Mutating a nanobody against a DUF7674 domain-containing protein

The target is a DUF7674 domain-containing protein from Enterobacterales: MTIDYSIDELKERFPTFEETYDGEDEPYLIYGAFGSYALDIINIFMLDEVAPQNYFYSNLREGGLNKDTIRTEAVKIFNYIDELFLKKNSDLQDILNTCLFEALMGNDYSYNLARKYFSKDTYNHYLAVTKRVI

The starting nanobody, numbered sequentially like the target: QVQLVESGGGVVQPGRSLRLSCAASGFTSSIVPLGWYRQAPGKQRELVARIISLVDRKNYADSVKGRFTISRDNSKNTMYLQMNSLKPEDTAVYYCAAITRDPSRRMSMYWGQGTQVTVSS

Predicted complex (target, then binder):
């Protein structure tokens, strides 16, 4: 249950993210980049409905993601975040708060995914940290 | 924007104490990892202590646990590292660091200039 185990798991479960990440394995840097990745994935689906010329979408398609797999990737990200939170490790919770929940705040689609795929405890924590009243 | 300025390094005998200060400002997030890192000659830079702003949660490297204390004074925007019972192995350049999002919203690491701590008999 060390932070090193979590970083190894992140890279294994998200090979598309791992291919694009060229930074250090400092936990707040790699998970911060993962938060940005998660937000990009979510935004691609929103923009496809109203703005098809998405530069991030082109780059992710070259990395092997398409419209169907990007939706699956978003769900996989939220399930992974839930799994990390449910470990109830305070160091992981600090990483989640700083790197992931803060990155996703203010995006209505991320709250919809959180409502559907987070456990009750994770969802309530996400609302509290982002000060969202729903 | 992010500004980190260390002070308080010096030369001391084993068993003595030093207090390092870091004036830290310019953050866009209320939850910011602030920390002290050190790099001894010929070694990799290592985390010594970290404090998560606002929640006041502290983490220490095993080698300094019980001897070093990280703290923050919000009224002065200053982070401290109290180093007690210093040993020759604590000799290093100590860096104040922060991890936060830059204006392009990417998570970045910001460093101070470093301050030398030398523990010698």

All structures and binding effects here, however plausible, are computed rather than measured.

1. Which word fits the P33V nanobody's predicted binding, stronger or weaker? Stronger. In CDR1, proline rests against target Y28 and T98, while valine keeps only Y28. Binder N59 and R101 lose hydrogen bonds, but binder V32, Y37 and L54 now meet target T98, E26 and N97, respectively. Removing the rigid proline may let the nanobody settle differently. This becomes the working design.

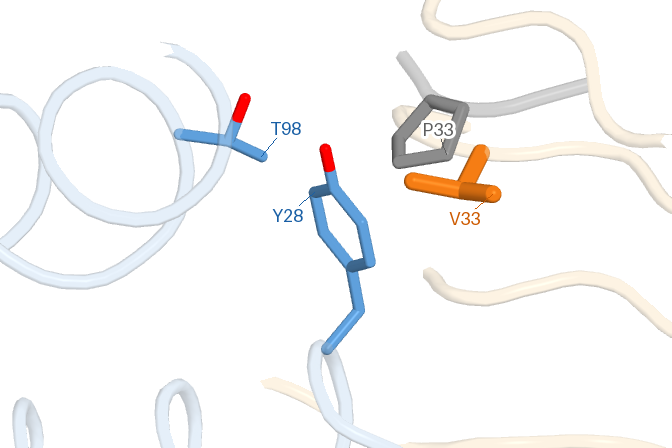
P33V beside target Y28 and T98, with the old side chain gray, the new one orange and target residues blue. Only one of the repeated predictions is pictured each time, with dashes for its possible hydrogen bonds; some don't hold up in repeat predictions, and the text doesn't count them.

2. How does a variant with R50K in CDR2 and R105E and R106F in CDR3 compare with the working design? It probably falls far short. R50 and R106 form salt bridges with target E26 and D40, and R105 hydrogen-bonds to the backbone of target E102. The variant cannot be reliably placed, perhaps because it brings less positive charge to an acidic surface.

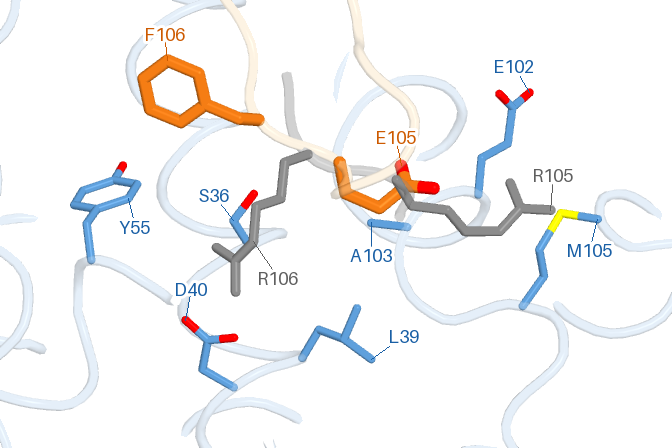
R105E and R106F near target S36, D40, E102 and A103.

3. Do V55H in CDR2 and R101H in CDR3 make a stronger binder? No, predicted binding is much weaker. V55 only grazes target D94, whereas R101 hydrogen-bonds to the target's T98 backbone and lies against E102. Histidine, shorter and mostly uncharged, may be unable to stand in for arginine, though the new contacts are uncertain.

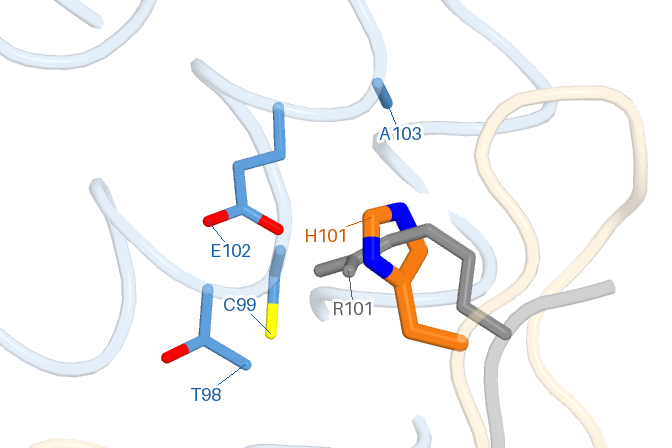
R101H near target T98, C99, E102 and A103.

4. Frankly, are R50D and R106N bad news for binding? Yes, predicted binding suffers badly, and no dependable complex emerges. The arginines that pair with target E26 and D40 both disappear, and aspartate at binder position 50 would likely repel the glutamate that arginine attracts.

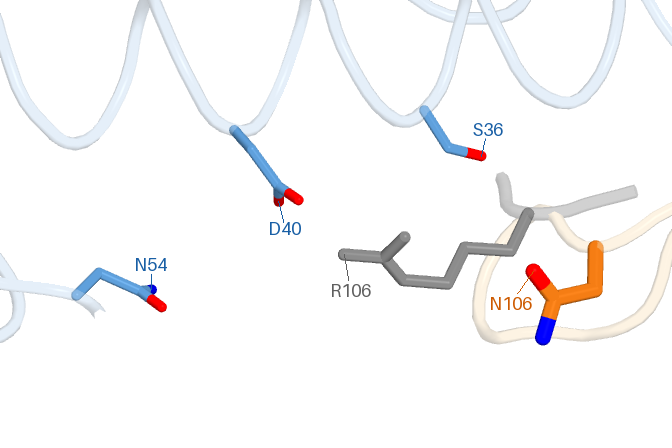
R106N near target S36, D40 and N54.

5. Do R105N and M107F, both in CDR3, affect binding? They seem to: predicted binding improves. N105 gives up arginine's contacts with target E102 and M105, stays against A103, and hydrogen-bonds to target S36 through both backbone and side chain. F107 covers target G32 and C99 as methionine does, and its flat ring may suit the space over glycine. Neither mutation can be credited alone, and both join the working design.

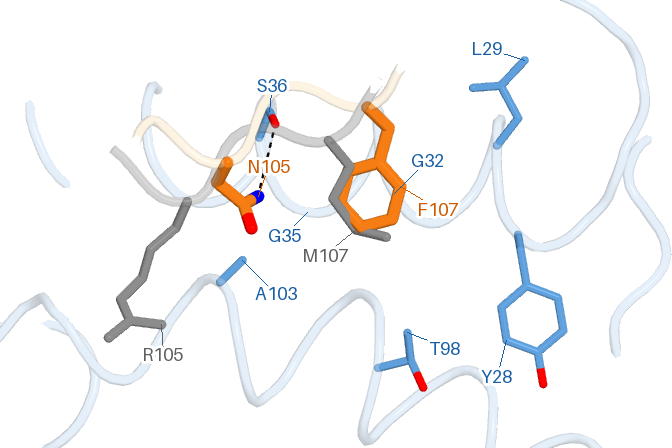
R105N and M107F near target G32, S36, T98 and A103.

6. With I52N in CDR2 and I99L and R101K in CDR3, is binding stronger or weaker? Much weaker, by prediction. N52 trades packing against target Y28 for a hydrogen bond to T98. L99 keeps target Y28 but loses E26 and L29. K101 preserves the salt bridge to target E102, with its hydrogen bond moving from the T98 backbone to that of E102. Binder N105 also loses a bond to target S36. Thinner nonpolar packing is one plausible cause.

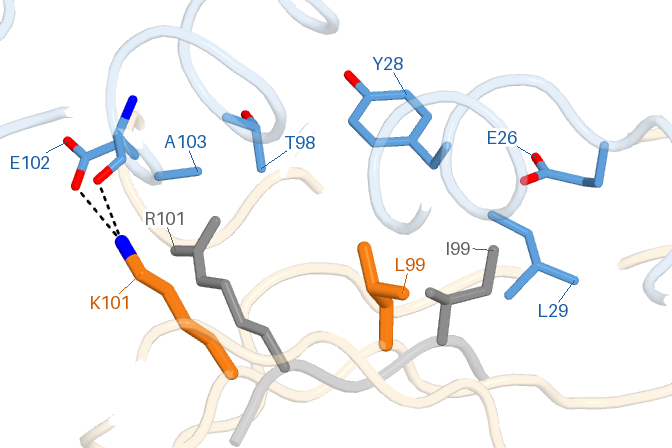
I99L and R101K near target E26, Y28, L29, T98 and E102.

7. How does the CDR3 pair R101K and M109Q measure up to the working design? It is predicted to do far worse. Lysine retains the salt bridge to target E102 but loses the bond to the T98 backbone. Glutamine keeps methionine's contact with target L29, while both it and binder Y37 stop packing against target E26. These modest losses do not clearly explain so large a drop.

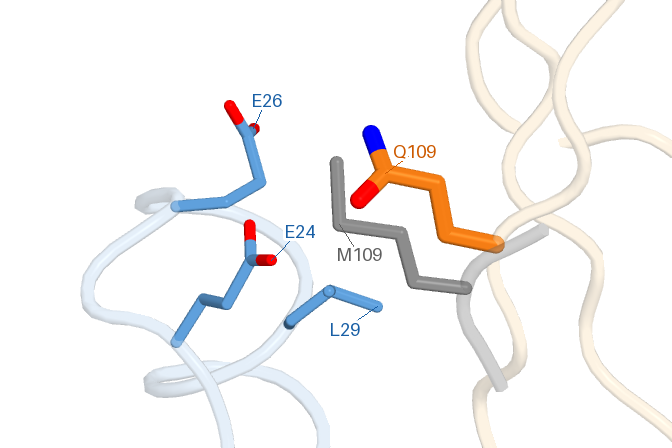
M109Q near target E24, E26 and L29.

8. Is the variant with R50Y, I99T and R101H a stronger binder? No, it is expected to be far weaker, and its position on the target is unresolved. The original arginines pair with target E26 and E102, and I99 sits against target E26, Y28 and L29. Losing two charges while shrinking a nonpolar side chain may remove too much at once.

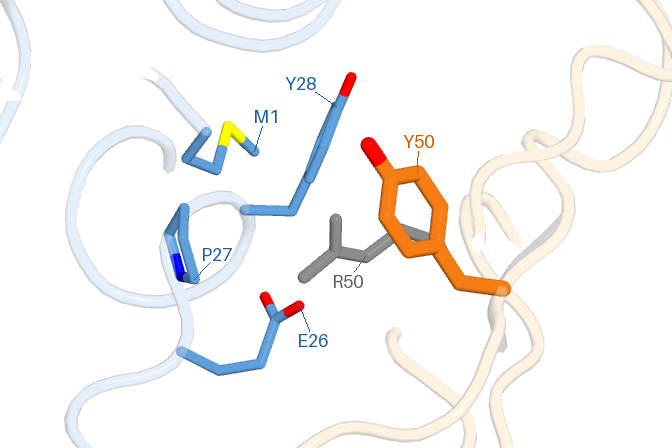
R50Y, overlaid on the working design's pose, near target E26, P27 and Y28.

9. Honestly, do L54I in CDR2 and R101G and R106H in CDR3 spell trouble? Yes, predicted binding falls sharply, with no trustworthy structure to inspect. Beforehand, L54 leans on target T98 and R106 just brushes target S36. Glycine cannot replace R101's salt bridge and may loosen the loop, though its effect is not isolated.

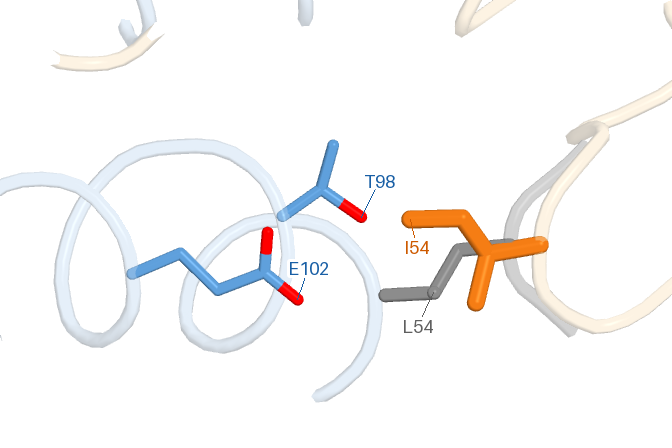
L54I near target T98 and E102.

10. Do V55S, R101K and N105F change how the nanobody binds? Apparently so: modelled binding improves. Serine turns valine's glancing contact with target D94 into a hydrogen bond. K101 keeps both the bond to the target's T98 backbone and the E102 salt bridge, so lysine can serve here despite its earlier showings. F105 loses the side-chain bond to target S36, keeps the backbone one, and spreads over E102 as well as A103. Binder I52 and R57 gain contacts with target D94 and S90, respectively, though some packing by binder Y37 and R57 is lost. All three mutations enter the working design and share the credit.

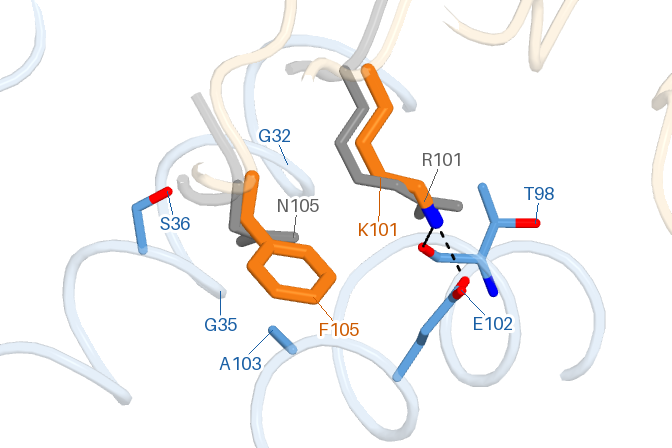
N105F and R101K near target S36, T98, E102 and A103.

11. Which describes binding with R50V, R106D and F107N, stronger or weaker? Far weaker, in the prediction. Valine cannot keep R50's salt bridge to target E26, and aspartate adds negative charge near target S36. Small, polar asparagine is probably a poor substitute for the ring covering target G32, T98 and C99. The variant's own contacts cannot be read with confidence.

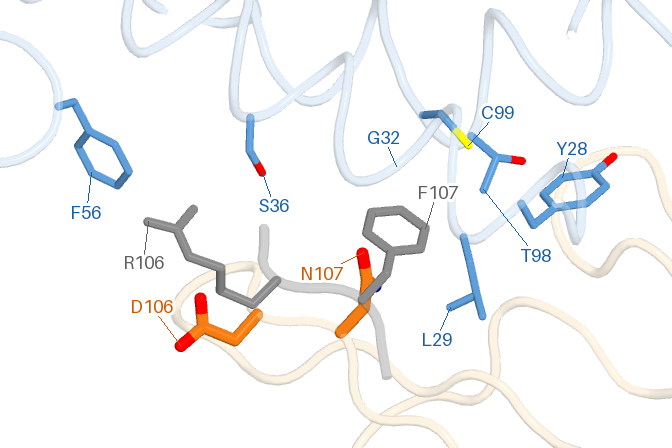
F107N and R106D, overlaid on the working design's pose, near target G32, S36, T98 and C99.

12. How do R50N, L54Q and R57Y, all in CDR2, fare against the working design? They probably underperform it by a wide margin. R50 pairs with target E26, L54 touches target N97, and R57 bridges target D91 and D94. The variant finds no convincing fit, plausibly because three acidic residues lose their positive partners.

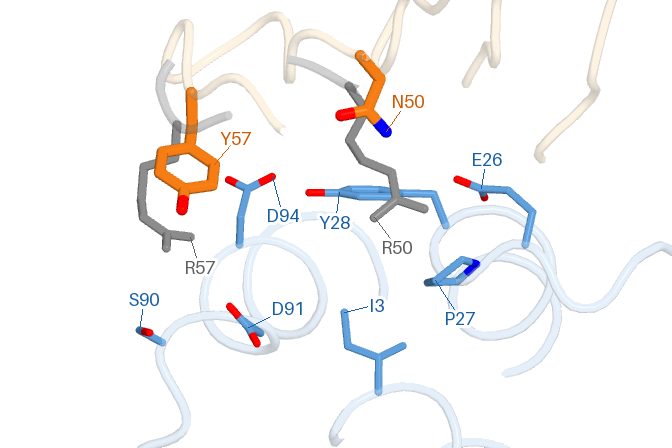
R57Y and R50N near target E26, Y28, S90, D91 and D94.

13. Does the nanobody bind more strongly with I52F, R57H and F107W? No, computed binding is much weaker, and the arrangement is uncertain. I52 fits against target Y28 and D94, and F107 against target G32, T98 and C99, so larger side chains may crowd both sites. Histidine is also unlikely to maintain R57's two salt bridges.

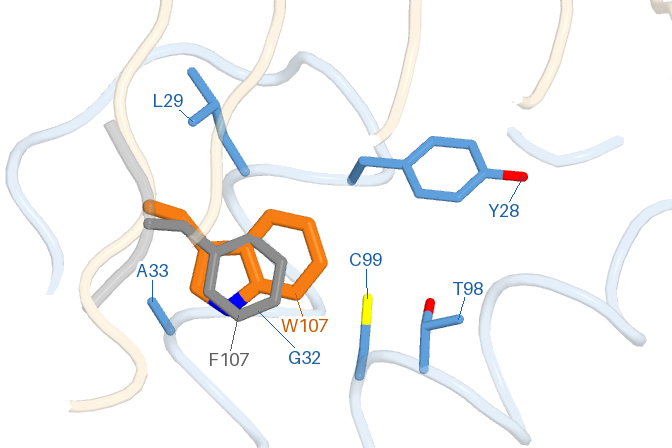
F107W near target Y28, L29, G32, T98 and C99.

14. Plainly put, are R57N and N59D in CDR2, together with R106G, bad news? Yes, predicted binding suffers heavily. R57 pairs with target D91 and D94, and N59 hydrogen-bonds to that same D91. Removing the positive charge and adding a negative one could turn attraction into repulsion, while glycine may slacken CDR3. No reliable structure confirms either idea.

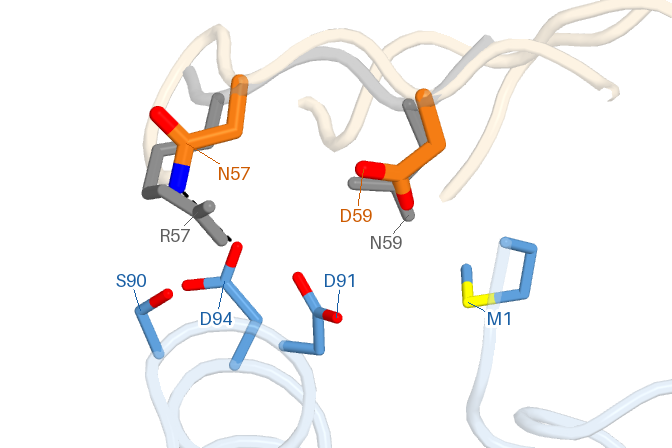
R57N and N59D near target S90, D91 and D94.

15. Does M109Q alone affect binding? It doesn't appear to: predicted binding is about the same. Glutamine again keeps target L29 and loses E26, suggesting that this methionine contact is dispensable here. The drop in trial 7 may therefore reflect the combination or the earlier background. The working design keeps M109.

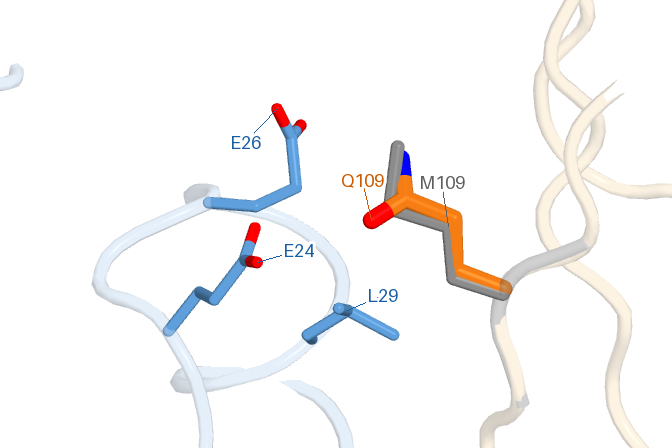
M109Q beside target E24, E26 and L29.

16. Stronger or weaker: what is binding like with I99K, F105Y and R106I in CDR3? Much weaker, as modelled. Lysine puts a charge where I99 packs against target E26 and L29, tyrosine adds a hydroxyl to the ring over target E102 and A103, and isoleucine replaces an arginine that skims target S36. Burying lysine may be costly even beside an acid, but without a credible complex the cause stays open.

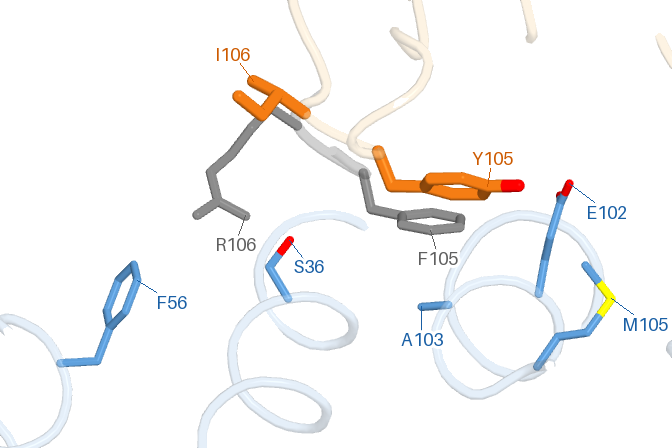
F105Y and R106I, overlaid on the working design's pose, near target S36, E102 and A103.

The best design comes from trial 10 and is predicted to bind far better than the start. It carries P33V, V55S, R101K, R105F and M107F: QVQLVESGGGVVQPGRSLRLSCAASGFTSSIVVLGWYRQAPGKQRELVARIISLSDRKNYADSVKGRFTISRDNSKNTMYLQMNSLKPEDTAVYYCAAITKDPSFRFSMYWGQGTQVTVSS

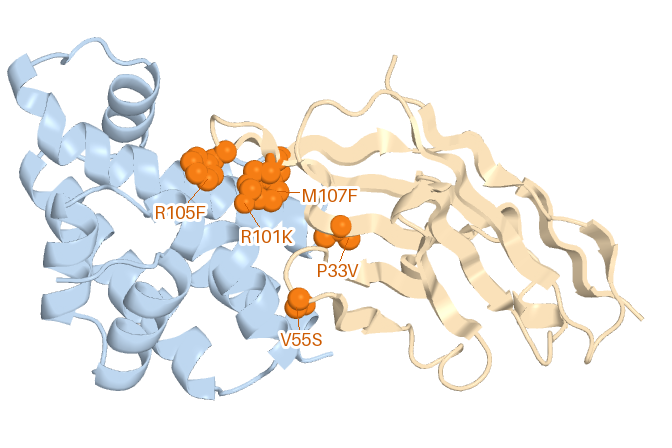
The final complex, with the target pale blue, the binder pale orange and side chains that differ from the start as orange spheres.

The predictions favor a binder that meets this target's acids with positive charges: R50 for target E26, R57 for target D91 and D94, and lysine or arginine at 101 for target E102. Hydrogen-bond donors reinforce these pairs, with the binder's framework Y37, and its CDR2 S55 and N59, reaching target E26, D94 and D91, respectively.

They also favor medium-sized nonpolar side chains, with binder V33 and I52 against target Y28 and binder I99 against target E26 and L29. Phenylalanine suits binder position 105, over target E102 and A103, and position 107, over target G32, T98 and C99. Binder position 109 accepts methionine or glutamine in the final design.

The predictions discourage replacing binder R50 (even with lysine), R57, I52 or I99, removing the charge at 101, putting asparagine or tryptophan at 107, and adding acidic residues to the interface. Binder R106 also seems worth keeping: it makes little contact in the final design, yet every variant without it fares far worse. All these warnings come from mutations made in groups, so they apply more firmly to the combinations than to any single change.